# Antibody Fv edits against a bacterial Pleckstrin homology domain-containing protein

Target sequence: MFKGIKIVGLVEETVGKNEERYGFLIQDNETVQLEYKTIRDMLILTNKRLISIDIQGLRGKKAEFFCLPYSKITAFAVETAGTFDLDAEFKIWASGLGELEYQFLKGTDVKKIATLLSSDL

Starting binder, numbered sequentially along each chain: VH: QVQLVQSGAEVKKPGASVKVSCKAFGYTFTEGTIHWVRQAPGQGLEWVGWIVPTTGGTNYAQKFQGRVTMTRDTSISTAYMELSRLRSDDTAVYYCARRQPGRIELDIWGQGTMVTVSS VL: DIQMTQSPSSVSASVGDRVTIACRASESIVLFLNWYQQRPGKAPQLLIYAADALQSGVPSRFSGSGSGTDFTLTINSLQPEDFATYYCQQDFDNVRTFGGGTKLEIK

In silico complex, binder last:
């Protein structure tokens, strides 16, 4: 049973910087558009899907690779930082999966994510 | 048996290029990454870079940027490292090593390829 | 780049001794530290990953500890096959770095 996803502390990375960790999943006609990372976890947005990487266990012995095709997203919401508030939040709902929540460090331009998802819809 | 088998020793003159190969056996080559590490005689280990066999994506240590090119041929499960404009201080044993997906360590190493740069 | 400093650079010990090797990172690498053993004329071999996890087939006399910036490899009851050079390596950053190595010699 899928329990939803919540990843906090995401920082934007140069696309491809962490390709070592996700590249084996990338298909021939698939291009990474956006890349974000915490200390252990990742969020990658391609031209086809969202990929979340959750490093499990204290010593990082296992990883879970969650893939969500954009066609399966039913809605998304963006909460941008207020005038003096600094966190940005992105929520995604997919059929049968409930809520996925991604929180980013202060100053992250989450509009890029909204633009990418809107252009694919 | 999982292993990485490297090409044989090379002797080169300063200014030349060298291309070392690393062939994978006993596992699916596209599941993981290949790292290159060198060791000058009597010295420690120095990371050179990595290549992702699936995409061909690379990342190089700054010291080698502009002189190293890593490639692969997935049809023969082989990775390559080419180092150009060789200098005498590039004399070293060059190792390839594997990192599996979701892991942080280099678990399988090739036997090493000695590259000697001398005039 | 994250610098890794190993100490000592060499150590002489007898079979049966307990040996401790230190590794310090220039910034926190959390638990993302590996230890490798290199016997003379051989490729390095993975010994410990994630600071304290023994690789399959590694004897229990080897142990690792630490987090953040300070890490330790300990060999209890040293054996003849343990005379080798030991390297720490951080895997926190995409640009990997190794310590300078510690050569363990027979006294």
């Amino acid at each position: 049973m899928f329990k939803g996803i919540k990843i906090v502390g995401l920082v934007e990375e140069t696309v491809g910087k962490n390709e070592e960790r996700y590249g084996f999943l990338i298909q021939d006609n698939e291009t990474v558009q956006l890349e974000y990372k915490t200390i252990r976890d990742m969020l990658i947005l391609t031209n086809k899907r969202l990929i979340s990487i959750d490093i499990q266990g204290l010593r990082g012995k296992k990883a879970e690779f969650f893939c969500l095709p954009y066609s399966k997203i039913t809605a998304f919401a963006v909460e941008t930082a207020g005038t003096f508030d600094l966190d940005a939040e992105f929520k995604i709902w997919a059929s049968g999966l409930g809520e996925l929540e991604y929180q980013f460090l202060k100053g992250t331009d989450v509009k890029k994510i909204a633009t990418l998802l809107s252009s694919d819809l | 048996q999982v292993q990485l088998v490297q090409s044989g020793a090379e002797v080169k003159k300063p200014g030349a290029s060298v291309k070392v190969s690393c062939k994978a056996f006993g596992y699916t080559f596209t599941e993981g990454t290949i790292h290159w590490v060198r060791q000058a005689p009597g010295q420690g280990l120095e990371w050179v870079g990595w290549i992702v066999p699936t995409t061909g994506g690379t990342n190089y240590a700054q010291k080698f940027q502009g002189r190293v090119t890593m490639t692969r041929d997935t049809s023969i499960s082989t990775a390559y490292m080419e180092l150009s404009r060789l200098r005498s201080d590039d004399t070293a044993v060059y190792y390839c090593a594997r990192r599996q997906p979701g892991r942080i360590e280099l678990d399988i190493w090739g036997q090493g390829t000695m590259v000697t740069v001398s005039s | 780049d994250i610098q890794m400093t190993q100490s000592p650079s060499s150590v002489s010990a007898s079979v049966g001794d307990r040996v401790t090797i230190a590794c310090r990172a220039s910034e926190s690498i959390v638990l993302f530290l590996n230890w490798y053993q290199q016997r003379p004329g051989k490729a390095p071999q993975l010994l410990i990953y994630a600071a304290d996890a023994l690789q399959s087939g590694v004897p229990s006399r080897f142990s690792g500890s630490g987090s953040g910036t300070d890490f330790t490899l300990t060999i209890n009851s040293l054996q003849p096959e343990d005379f080798a050079t030991y390297y720490c390596q951080q895997d926190f950053d995409n640009v990997r770095t190794f310590g300078g190595g510690t050569k363990l010699e027979i006294k």

Every structure and outcome here is computed, and none is measured.

## Design 1: VH T54N

Problem: Is VH T54N, in CDR-H2, a neutral change as far as predicted binding goes?

Solution: No, it is predicted to be beneficial. Threonine rests against target G23 and F24. Asparagine stays against F24 and hydrogen-bonds to the backbone of G23, F24 and I26. Its amide probably suits the backbone groups exposed where the target helix gives way to a loop. This design replaces the start as the running best.

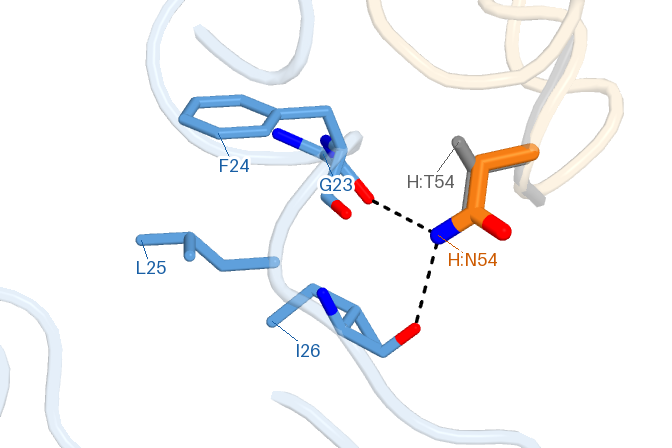
VH T54N near target G23, F24, L25 and I26, with the old side chain gray, the new one orange and target residues blue. Here and below, any dashes link polar atoms that lie close in one sampled model; a bond that most other predictions lack is treated as absent in the text.

## Design 2: VL F32S

Problem: Would you classify VL F32S, in CDR-L1, as likely affinity-enhancing, affinity-reducing or neutral?

Solution: Neutral, by prediction. Phenylalanine lies against target R40, whereas serine makes no lasting contact. VL L31 now meets target L58, which may offset the missing ring. The running best keeps phenylalanine.

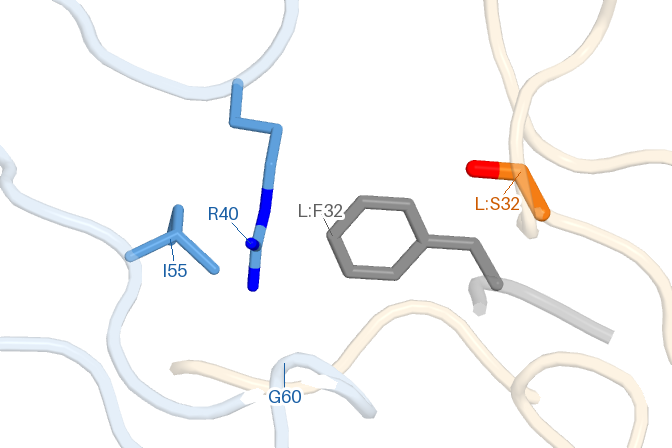
VL F32S with target R40, I55 and G60.

## Design 3: VH T55V

Problem: If you tried VH T55V in CDR-H2, what outcome for binding would you anticipate?

Solution: A predicted decline. Threonine hydrogen-bonds to target E19 and sits against G23 and I26. Valine, similar in shape, touches all of these but has a methyl in place of the hydroxyl. The lost bond to the carboxylate is the likely cost, and the edit is dropped.

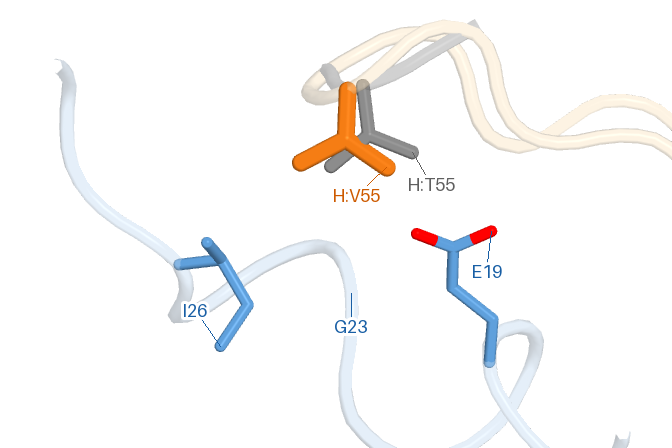
VH T55V with target E19, G23 and I26.

## Design 4: VH I104F

Problem: Is the VH I104F variant, in CDR-H3, expected to keep, gain or lose binding?

Solution: It is expected to gain binding. Isoleucine only grazes target R21, while phenylalanine presses against both R21 and the strand residue I55. VH P101 also picks up target F65. The larger, flat ring seems to fill this space well enough to outweigh the hydrogen bonds lost from VH W50 to target E20 and from the VL D91 backbone to target R21. The edit joins VH T54N in the running best.

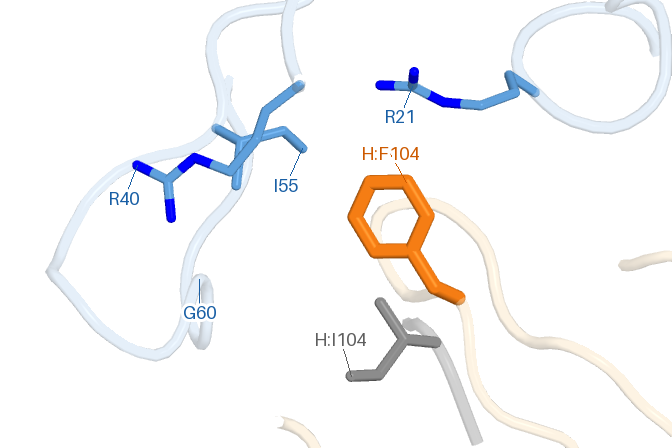
VH I104F with target R21, R40, I55 and G60.

## Design 5: VH R103L

Problem: Is VH R103L, in CDR-H3, neutral for modelled binding?

Solution: Yes, neutral. Arginine's hydrogen bond to the target G60 backbone gives way to leucine's contact with K61. VH F104 and VL D91 engage target R40, the latter through a salt bridge and a backbone hydrogen bond, while VH P101 loses target F65. These shifts may cancel out. Arginine stays.

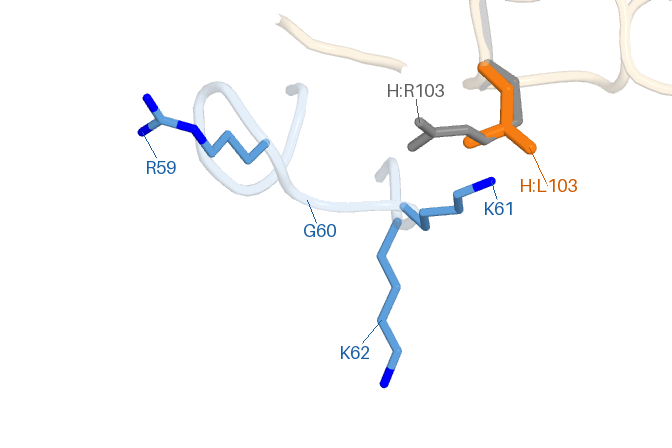
VH R103L with target R59, G60, K61 and K62.

## Design 6: VH P101Y

Problem: How would you classify VH P101Y, in CDR-H3: affinity-enhancing, affinity-reducing or neutral in the prediction?

Solution: Strongly affinity-reducing, as computed. Proline nestles against target F24 and F65, but with tyrosine no reliable bound arrangement emerges, so there are no new contacts to interpret. The bulky ring may not fit, or the loop may need proline's rigidity. The running best keeps proline.

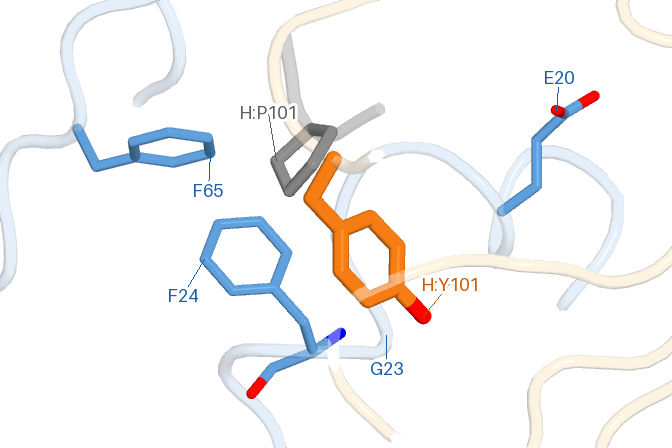
VH P101Y with target E20, G23, F24 and F65.

## Design 7: VL L31D

Problem: What would you anticipate for binding if you tried VL L31D in CDR-L1?

Solution: A predicted improvement. Leucine touches target L58, whereas aspartate forms a salt bridge with the target's loop residue R40. Pairing that charge appears to be worth more than the hydrophobic contact, even though VL A50 also loses touch with target R59. The edit is carried forward with VH T54N+I104F.

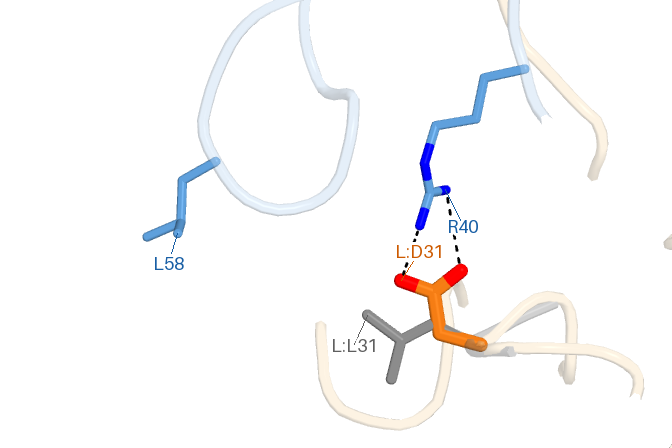
VL L31D with target R40 and L58.

## Design 8: VL F92L

Problem: Would you expect VL F92L, in CDR-L3, to keep, gain or lose binding?

Solution: It is predicted to keep it. Phenylalanine leans on target I39, which leucine hardly reaches, and VH P101 loses target F65. Neither contact seems decisive here. The running best is unchanged.

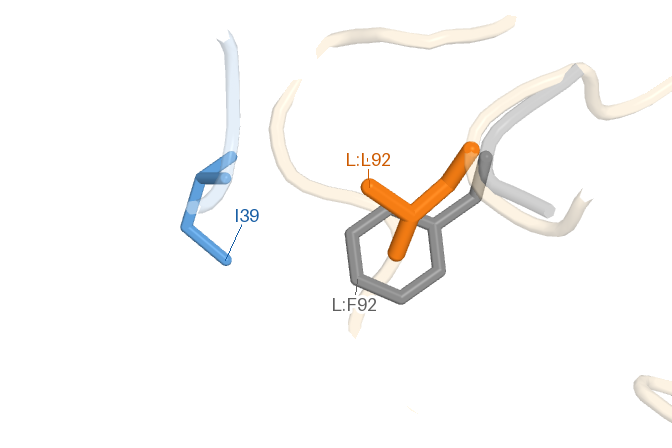
VL F92L with target I39.

## Design 9: VH T33H

Problem: As far as predicted binding goes, is VH T33H in CDR-H1 a neutral change?

Solution: No, it is predicted to be severely detrimental. Threonine sits against target E20. Histidine contacts both E20 and F24 and hydrogen-bonds to their backbones. Other contacts appear too, although VH R103 loses its bond to the target K61 backbone. The contacts do not explain so large a fall; perhaps the bigger ring crowds the site. Threonine stays.

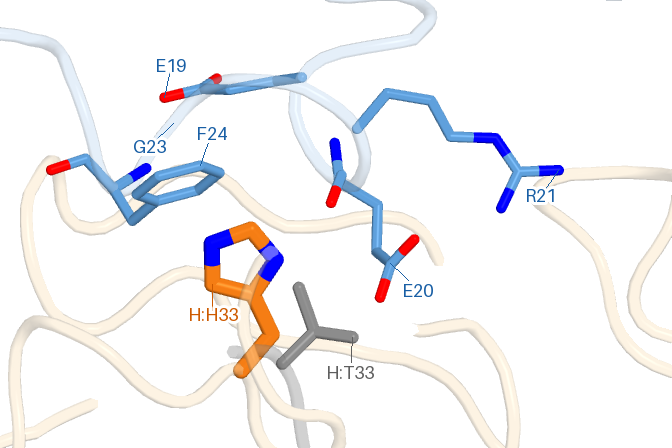
VH T33H with target E19, E20, R21, G23 and F24.

## Design 10: VL D31E

Problem: Is VL D31E, in CDR-L1, best classed as enhancing, reducing or neutral for computed affinity?

Solution: Neutral. Glutamate preserves aspartate's salt bridge with target R40, while VH P101 loses target F65. Taken with the leucine comparison, this suggests that negative charge matters more here than exact length. The running best keeps aspartate.

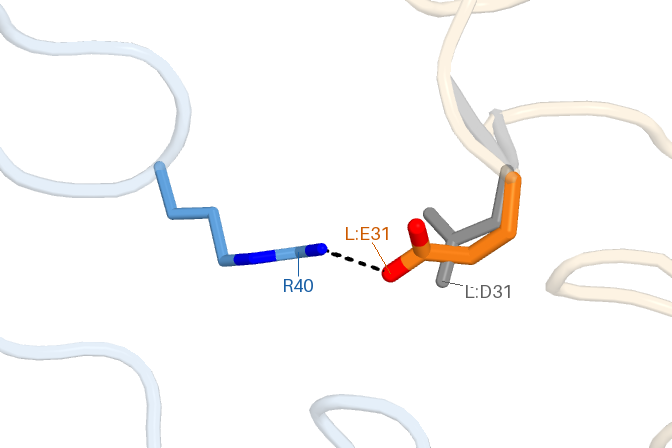
VL D31E with target R40.

## Design 11: VH R99Y

Problem: If you put VH R99Y into CDR-H3, what would you expect of binding?

Solution: Essentially no predicted change. Arginine lies against target E20, pairs with its charge and hydrogen-bonds to its backbone. Tyrosine simply packs against E20 and R21, and VH R103 loses its bonds to the backbone of target G60 and K61. The ring's packing may make up for the polar losses. The edit is not adopted.

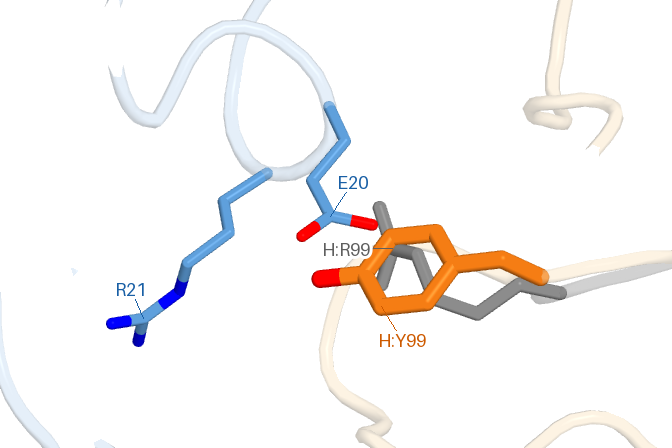
VH R99Y with target E20 and R21.

## Design 12: VL F92M

Problem: Is VL F92M, in CDR-L3, predicted to keep, gain or lose binding?

Solution: It is expected to keep it. Flexible methionine only brushes target I39, where phenylalanine makes firmer contact, and VH R103 loses its bond to the target K61 backbone. As with leucine, the ring appears dispensable. The running best stands.

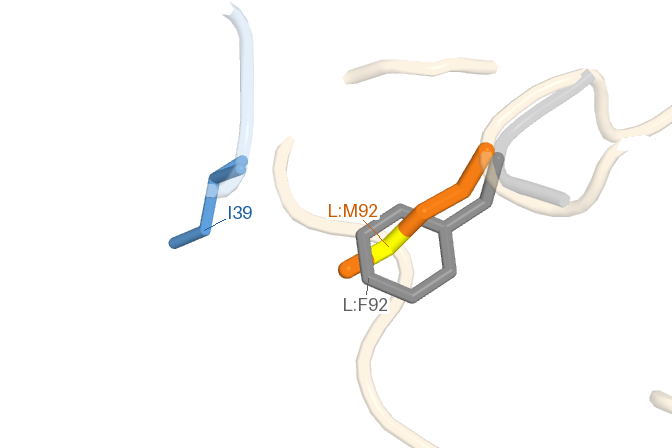
VL F92M with target I39.

## Design 13: VL N94D

Problem: Is VL N94D, in CDR-L3, a neutral change for computed binding?

Solution: Yes, neutral. Both side chains touch K17 in the target helix, but aspartate lacks asparagine's hydrogen bond to that backbone and forms no salt bridge with the lysine. VH W50 regains its bond to target E20 and VH F104 loses target I55, so the changes may balance. Asparagine stays.

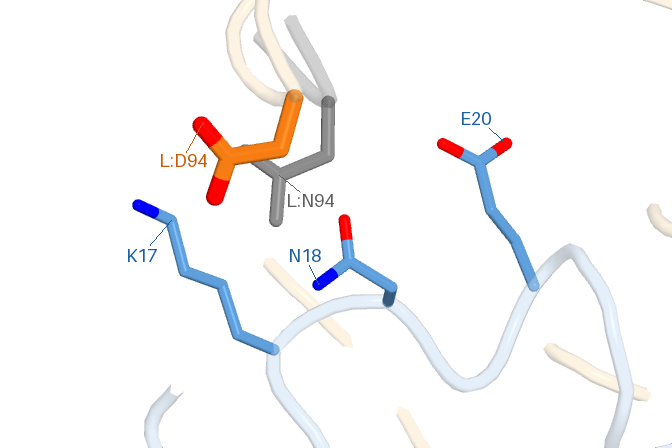
VL N94D with target K17, N18 and E20.

## Design 14: VL F92Y

Problem: Would you class VL F92Y, in CDR-L3, as enhancing, reducing or neutral for predicted affinity?

Solution: Neutral. Tyrosine keeps an aromatic ring yet sits more loosely against target I39 than phenylalanine does. With leucine and methionine faring alike, close packing here seems to contribute little. The edit is not carried forward.

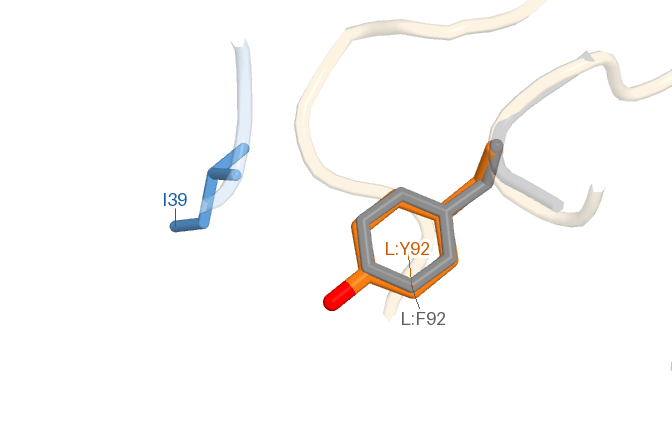
VL F92Y with target I39.

## Design 15: VH T30I

Problem: What outcome for binding would you anticipate from VH T30I in CDR-H1?

Solution: Essentially no change is predicted. Threonine and isoleucine both merely skim target F24, so the added hydrophobic surface probably has little to bury against. VH R103 loses its bond to the target K61 backbone without evident cost. The running best keeps threonine.

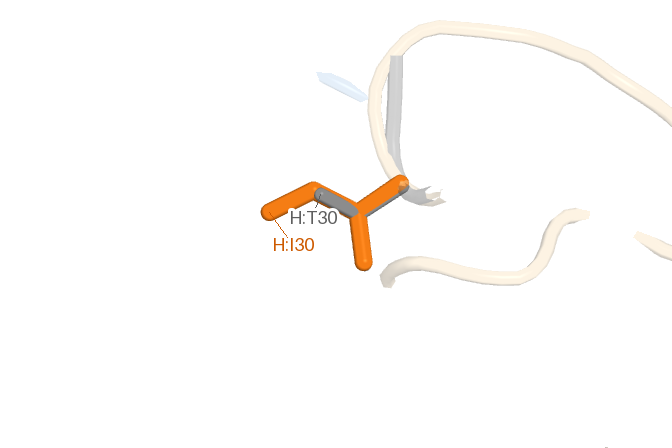
VH T30I, with no target residue near enough to be drawn.

## The overall best: VH T54N+I104F with VL L31D

The top variant of the series ranks far above the start, and its interface is predicted with confidence.

Its sequence: VH: QVQLVQSGAEVKKPGASVKVSCKAFGYTFTEGTIHWVRQAPGQGLEWVGWIVPNTGGTNYAQKFQGRVTMTRDTSISTAYMELSRLRSDDTAVYYCARRQPGRFELDIWGQGTMVTVSS VL: DIQMTQSPSSVSASVGDRVTIACRASESIVDFLNWYQQRPGKAPQLLIYAADALQSGVPSRFSGSGSGTDFTLTINSLQPEDFATYYCQQDFDNVRTFGGGTKLEIK

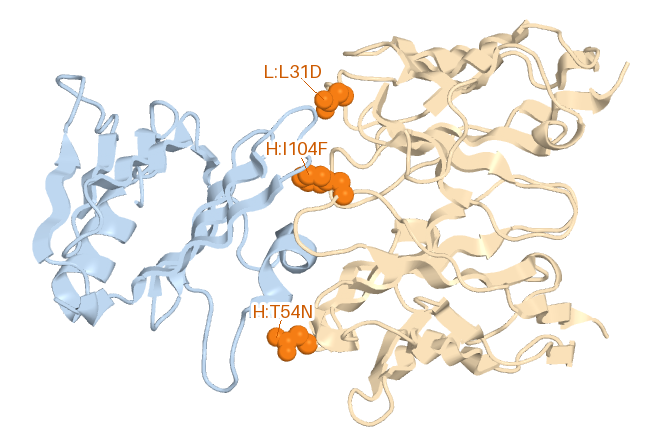
The whole complex, with the target pale blue, the binder pale orange and the side chains of VH T54N+I104F and VL L31D as orange spheres.

## What this target wants from a binder

The modelled interface centres on the target helix from K17 to L25. VH T33, H35, W50, V52 and R99 surround target E20, together with VL R96. Along this helix the predictions favor well-placed polar groups: an amide at VH 54 for the backbone at the helix end, and a hydroxyl at VH 55 for target E19.

Between helix and strands, they favor an aromatic ring at VH 104 against target R21 and I55, and proline at VH 101 against target F24 and F65. Among the target's basic loop residues, they favor either acidic side chain at VL 31 to meet R40, while VL D52 pairs with R59.

The predictions argue against bulky rings at VH 33 and VH 101, and against removing the VH 55 hydroxyl. VH 30, 99 and 103 and VL 32, 92 and 94 tolerate the replacements tried without benefiting, so a modelled contact alone does not show that a side chain is needed.